Student: The target is a bacterial protein of the gamma carbonic anhydrase family.

Its sequence: MPGGWFKASNAIVVDHVTVGEGSSVWFGAVIRGDIAPITIGKYTNIQDLACVHIDPDAPNRIGNYVSVAHHALCHGDEIGDFCLIGMHAVLMGGSRIGEGCIIGAGAIVTENKVIPPRSLVLGIPGKVVRQVTEQEVEHAKWRAMTYFENAKRWYTRNSGVPDKPLGKGPGM

The starting 78-residue minibinder: SRKVDLDYYMENPEKISEKDFAVIVMMAVAVIDRIMARGKNPAPADMAELHYIHEVFDKYIAANGDKRRFEMSEDPNS

Backbone model:
Amino acid sequence: MPGGWFKASNAIVVDHVTVGEGSSVWFGAVIRGDIAPITIGKYTNIQDLACVHIDPDAPNRIGNYVSVAHHALCHGDEIGDFCLIGMHAVLMGGSRIGEGCIIGAGAIVTENKVIPPRSLVLGIPGKVVRQVTEQEVEHAKWRAMTYFENAKRWYTRNSGVPDKPLGKGPGM
Amino acid sequence: SRKVDLDYYMENPEKISEKDFAVIVMMAVAVIDRIMARGKNPAPADMAELHYIHEVFDKYIAANGDKRRFEMSEDPNS
């Protein structure tokens, strides 16, 4: 079922970008689907000034319940569900991030690197330092839902429109 | 001129216009494009430049809360 998503008025989302239900794109974020398609799942948040782009010939997929934190650069092929991409982290072209990963603030995942599911990655270059716990994955889901609720509050506050389901309420 | 004075706005974020803000975002995009075109670890100088632009942006958002707006897309695509 397709649903609506939220965008800050000053965020840039251009060309072939698909964004799933309940997702949010925050202040000054840039998502450019001009080279190849970008698909973003449900209840995923692309935070302030984060950038999502892609290398030629490689569609970019960001999964469900993903948080791409402030100023993160997502230029790789895939980010699995329930990931947290830390502030200022850099995912270089061709990189693939398995589900339930935490990429630490400022970490750089180098070109074509494949990060196994449930990995905590730190440093420059990024290295897996331990596995992510089930509690941490649940927290990532909670964080993603919190951002969804916050986007709804911002939308309601700015528009004067009562809280409504994302584009799928009566009268669509 | 078409260039935004980042040093001035670092100290005076409340004076950033919506037009200036759009330019600042595009300045960040240009640095990001340069980083990605190299295909290696980002150069420290490029990361420092990007970090500086991000700091100006953060100050703008903090200083200009009443200019922030959210929209909802009702199209299945964007």

Where does the binder sit?

Tutor: Its second and third helices cover a largely hydrophobic surface including target Phe27, Leu49, Leu73 and Met92, while a short strand pairs with target Trp5 and Lys7. All structures and binding changes here are computed, with no measurement to confirm them.

Student: What do the binder substitutions D58E, F70E and E71D do in the first trial?

Tutor: Together they are predicted to be harmful. Originally, binder Asp58 hydrogen-bonds to target His71, Glu71 pairs with target Lys7, and Phe70 nestles among target Phe6, Trp26, Phe27, Trp154 and Tyr155. The variant cannot be placed reliably. Charge in that aromatic pocket is a plausible cause, though this trial doesn't isolate it.

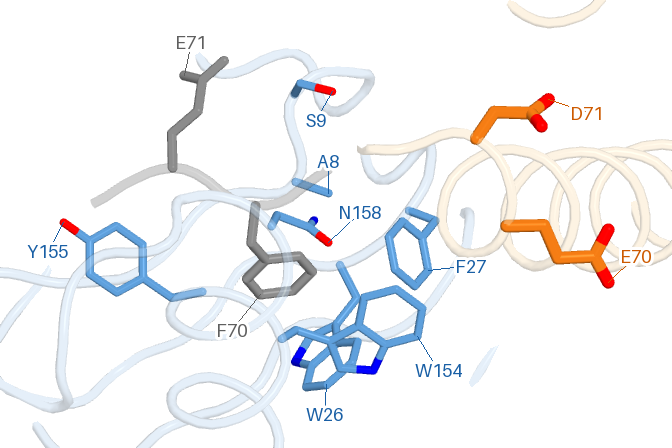
F70E and E71D overlaid on the earlier pose near target Ser9, Trp26 and Trp154, with old side chains gray, new ones orange and target residues blue. These views use one predicted model apiece and draw its polar contacts as dashes; only those that persist from model to model count as bonds in the text.

Student: What about G65R, M72W and S73M?

Tutor: They are predicted to boost binding, and this variant becomes the current lead. Binder Trp72 keeps methionine's contacts with target Phe6 and Tyr155 and adds Gly4 and Trp5. Binder Met73 retains backbone pairing and reaches target Lys7, while Arg65 finds no lasting partner. Binder His54 loses its hydrogen bond to target His71. The broader ring may help, but credit belongs to the set.

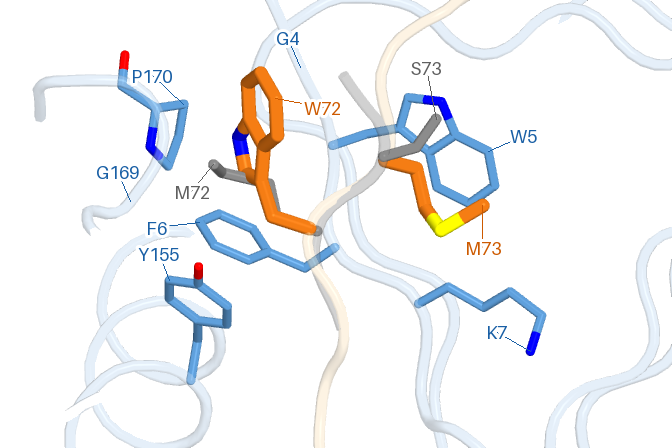
M72W and S73M beside target Trp5, Phe6, Lys7 and Tyr155.

Student: And R69E, in the loop before the strand?

Tutor: It is predicted to diminish binding. The backbone bond to target Ser9 survives, Glu69 touches target Asn158, and binder His54 regains its hydrogen bond, so the contacts don't explain the decline.

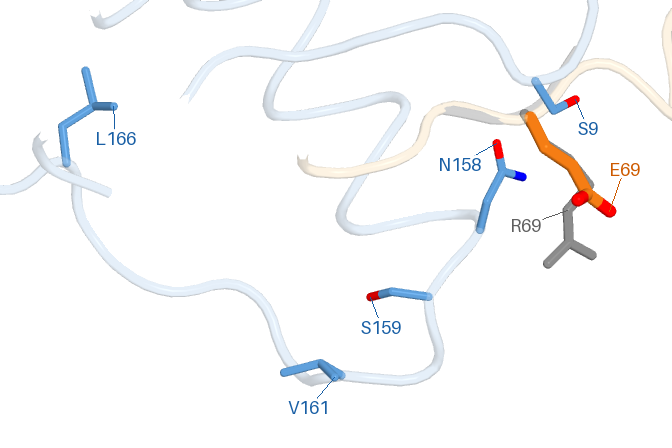
R69E near target Ser9 and Asn158.

Student: How do D33L, R68L and W72Y fare?

Tutor: This variant is less likely to bind, by the model. Binder Leu33 cannot keep aspartate's salt bridge to target Arg32, Leu68 trades target Trp154 for Asn10, and Tyr72 adds a hydrogen bond to target Gly4. The binder shifts, with its second helix losing target Cys51 and Leu73. The salt bridge may have held that helix in place.

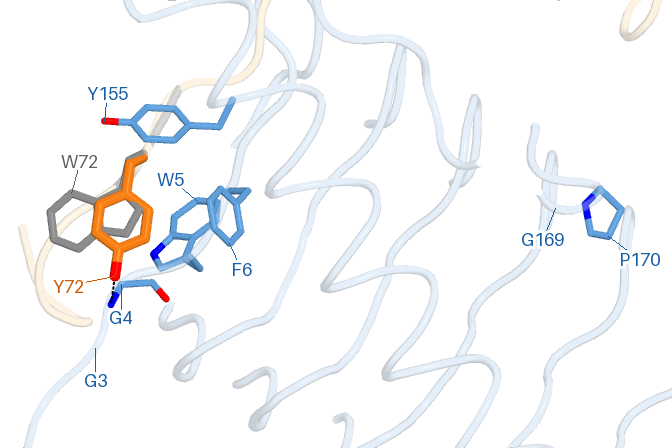
W72Y beside target Gly4, Phe6 and Tyr155.

Student: What happens with D58L, R68F and E71R?

Tutor: They are predicted to be very harmful. Leucine cannot make binder Asp58's hydrogen bond to target His71, Phe68 replaces an arginine lying against target Phe27 and Trp154, and Arg71 reverses a charge on the binder's strand. No dependable arrangement emerges, leaving the cause unresolved.

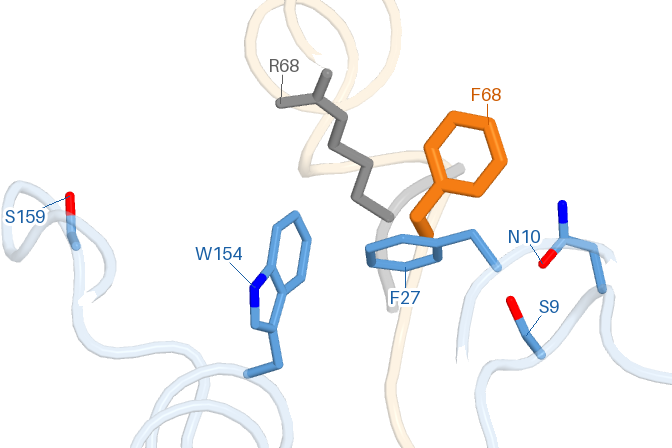
R68F near target Phe27 and Trp154.

Student: And F57Y, in the third helix?

Tutor: It is predicted to be harmful. Binder Phe57 rests against target Phe27, Gly28 and Leu49. Tyrosine hydrogen-bonds to target Asn10 and the Gly28 backbone but loses Phe27. Those bonds may not repay the cost of burying a hydroxyl on an already bulky ring.

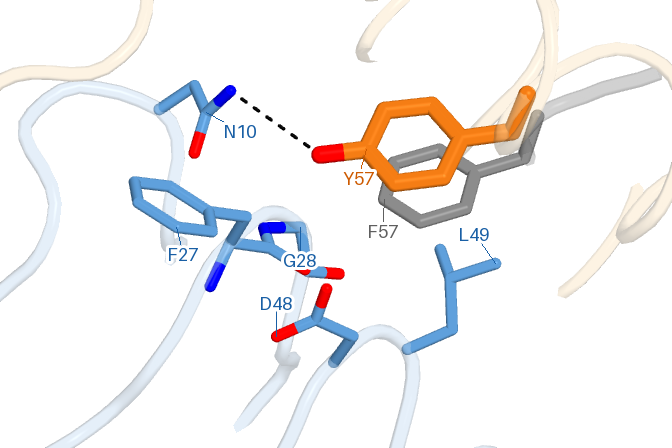
F57Y among target Asn10, Phe27, Gly28 and Leu49.

Student: What about F57A?

Tutor: It is predicted to boost binding greatly and joins the current lead. Alanine touches only target Leu49, but binder Phe21 and Ile61 now reach that leucine too. Perhaps both aromatic rings crowd this spot, whereas a methyl group lets the neighbors settle closer.

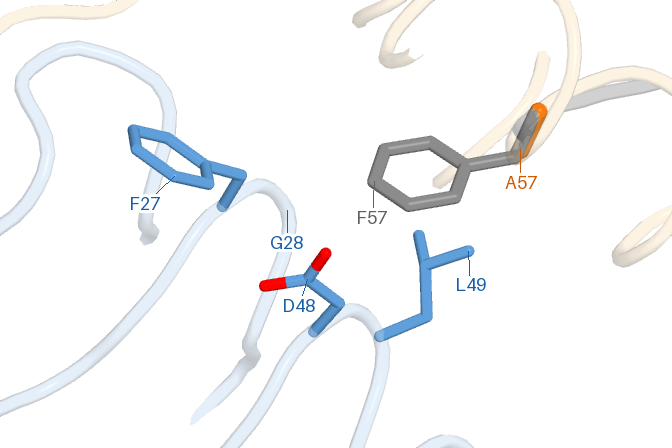
F57A beside target Phe27, Gly28 and Leu49.

Student: What does S78N do at the binder's tip?

Tutor: It is predicted to be harmless but brings no gain, so it isn't kept. Neither side chain holds the target steadily, although binder Arg69 loses a hydrogen bond to target Asn158.

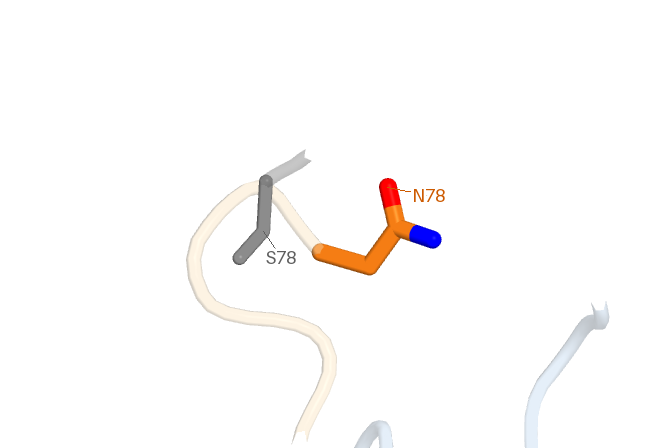
S78N, with the old binder overlaid on the new pose and no target residue close enough to draw.

Student: And F70E, M73S and D75H?

Tutor: By the model, this variant is far less likely to bind. Binder Phe70 had filled the aromatic pocket, Met73 had paired with target Trp5, and Asp75 had grazed the target. The binder now sits differently, with all three replacements disengaged.

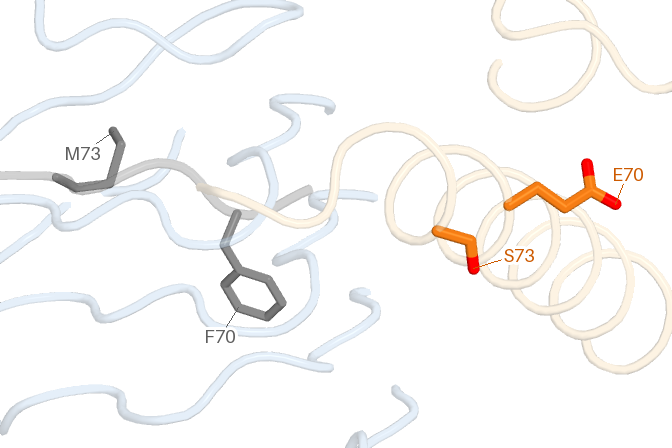
F70E and M73S, with the old binder overlaid on the new pose and no target residue within drawing range.

Student: How does R69E fare on the current lead?

Tutor: Here it is predicted to be neutral, and it isn't kept. Glutamate gives up arginine's contacts with target Asn158 but preserves backbone pairing with target Ser9. Its earlier predicted harm evidently depends on the surrounding design.

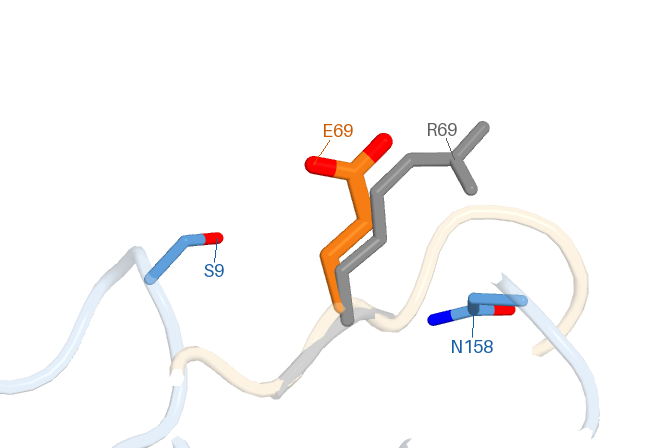
R69E beside target Ser9 and Asn158.

Student: What if V25A and M73S accompany R69E?

Tutor: The combination is predicted to diminish binding sharply. Binder Ala25 loses valine's light contact with target Ile12, Val30 and Leu49, Glu69 releases target Asn158, and Ser73 releases target Lys7. Since R69E alone changes little here, a gap under the second helix is one possible cause.

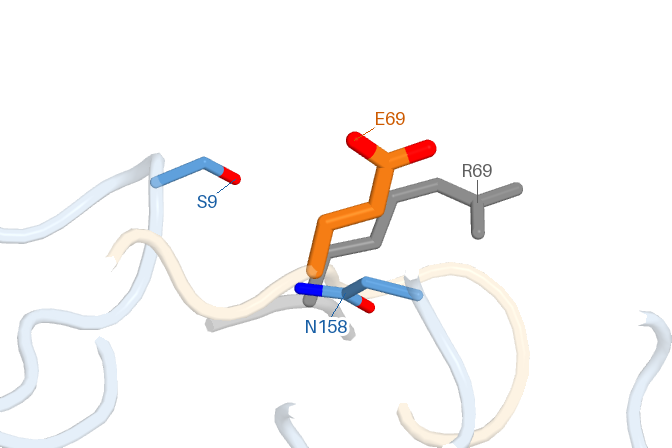
R69E with target Ser9 and Asn158.

Student: What about A57R, D58H and R68Q?

Tutor: They are predicted to be strongly harmful. Binder Arg57 hydrogen-bonds to target Gly28, but His58 loses the bond to target His71, and Gln68 exchanges target Trp154 for Asn10. Binder Phe21 also lets go of target Asn10, Gly28 and Leu49. That fits renewed crowding at position 57 without proving it.

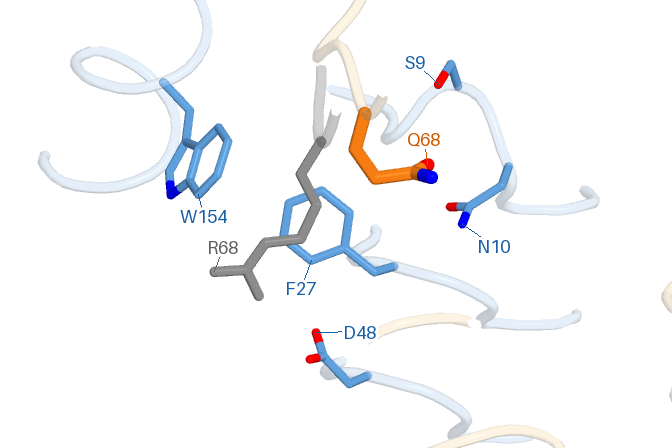
R68Q near target Asn10, Phe27 and Trp154.

Student: And Y60F?

Tutor: It is predicted to be harmless, leaving the current lead unchanged. Either ring merely brushes target Asn10 from the third helix, so the hydroxyl seems dispensable.

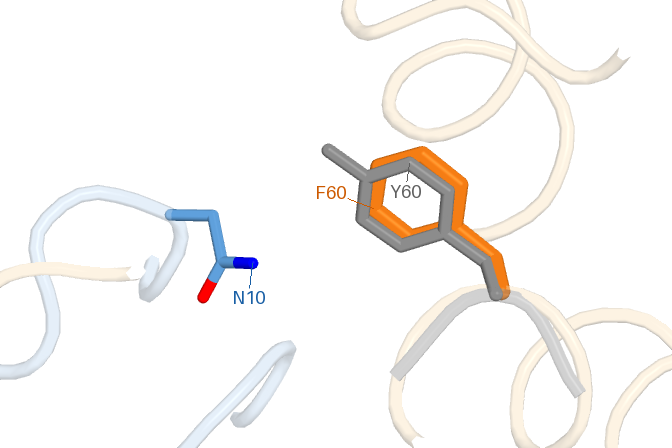
Y60F beside target Asn10.

Student: What does L50V do in that helix?

Tutor: The variant is about as likely to bind, by the model, and isn't kept. The shorter valine no longer reaches target Leu73, and binder Arg69 loses its bond to target Asn158. Binder Met26 now meets target Ile12, perhaps compensating.

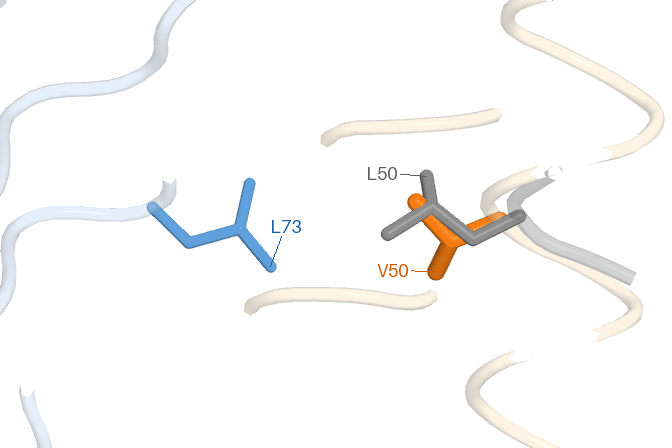
L50V near target Leu73.

Student: And R69K?

Tutor: It is predicted to be neutral, so arginine stays. Lysine preserves the positive charge, the pairing with target Ser9 and the packing against target Asn158, though not the hydrogen bond to it.

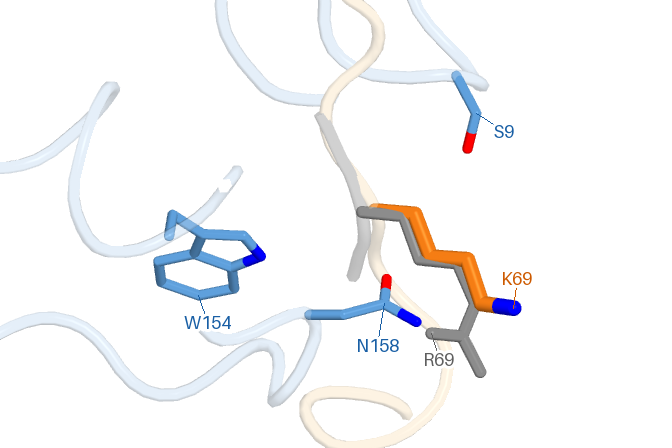
R69K near target Ser9, Trp154 and Asn158.

Student: What does F70E do alone?

Tutor: It is predicted to diminish binding severely, leaving no trustworthy placement. This trial isolates binder Phe70. Its ring suits a pocket lined with target aromatics, where glutamate would presumably lose packing and bury an unpaired charge.

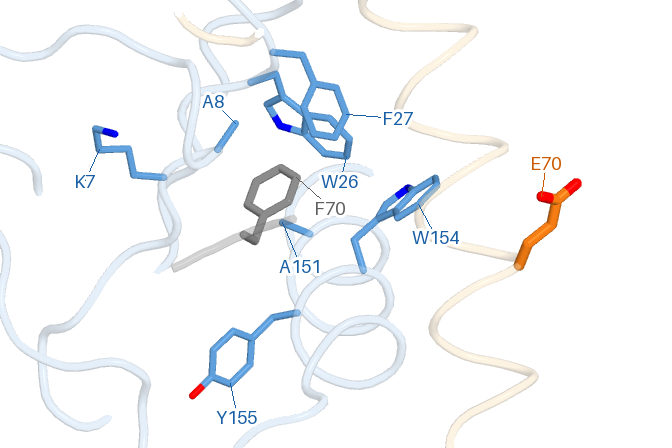
F70E overlaid on the earlier pose among target Trp26, Phe27, Trp154 and Tyr155.

Student: How about L50Y, R69Y and F70I?

Tutor: That set is predicted to be harmful. Binder Tyr50 keeps target Leu73 and adds a hydrogen bond to the target His71 backbone, while Tyr69 loses arginine's bond to target Asn158. Binder Ile70 stays in the pocket but misses target Ala151. A branched chain may fill it less well than a ring, though the other substitutions could contribute.

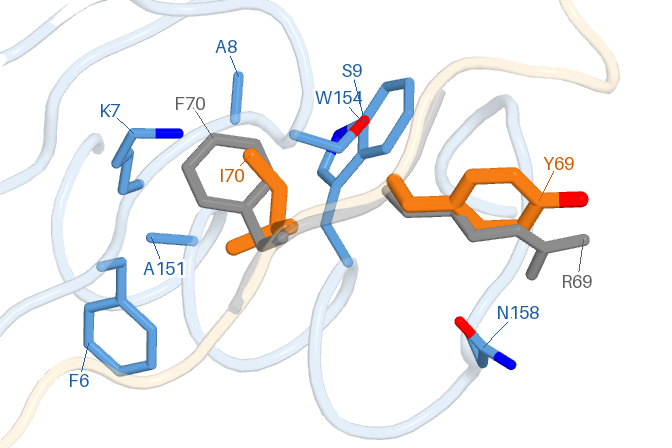
F70I and R69Y near target Phe6, Ser9, Ala151 and Trp154.

Student: And R68L, M73S and S78N?

Tutor: Together they are predicted to be helpful, and all are kept. Binder Leu68 covers target Phe27 and Trp154 as arginine did, and Ser73 leaves target Lys7 but still pairs with Trp5. The tail now attaches: binder Asn78 hydrogen-bonds to the backbones of target Val13, Asp15 and Val17, while binder Asp75 and Pro76 bond to target Trp5 and Val19, respectively. S78N alone changes little, so the gain appears to need one or both companions.

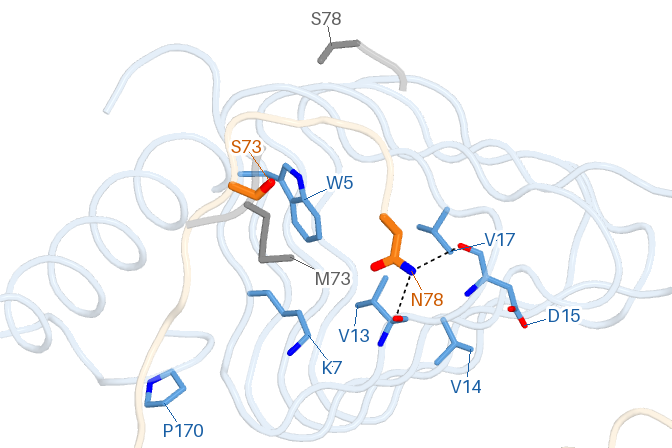
M73S and S78N near target Trp5, Val13, Asp15 and Val17.

Student: Which design is best overall?

Tutor: This last one, carrying F57A, G65R, R68L, M72W and S78N, with Ser73 restored. By the model, it is far more likely to bind than the start.

Its sequence: SRKVDLDYYMENPEKISEKDFAVIVMMAVAVIDRIMARGKNPAPADMAELHYIHEVADKYIAANRDKLRFEWSEDPNN

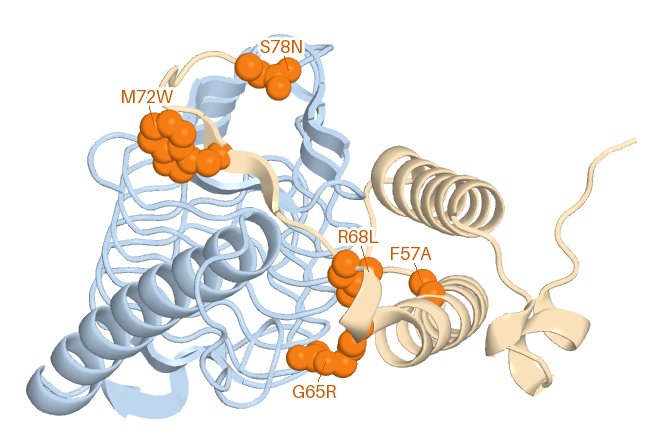
The final complex, with the target pale blue, the binder pale orange and side chains differing from the start as orange spheres.

Student: What does this target want from a binder?

Tutor: The predictions favor phenylalanine at binder position 70 for the aromatic pocket, and a small residue at 57 against target Leu49. Single substitutions support both. Combined ones suggest tryptophan at 72, leucine at 68, and a hydrogen-bonding tail ending in asparagine. The favored designs also keep the strand's backbone pairing, binder Asp33 facing target Arg32, binder Asp58 facing target His71, and hydrophobic helix residues over target Leu73 and Met92.

Binder positions 50 and 60 tolerate conservative changes, while 69 depends on context. The predictions argue against negative charge at 70, bulk at 57 and, less certainly, replacing either aspartate or trimming binder Val25.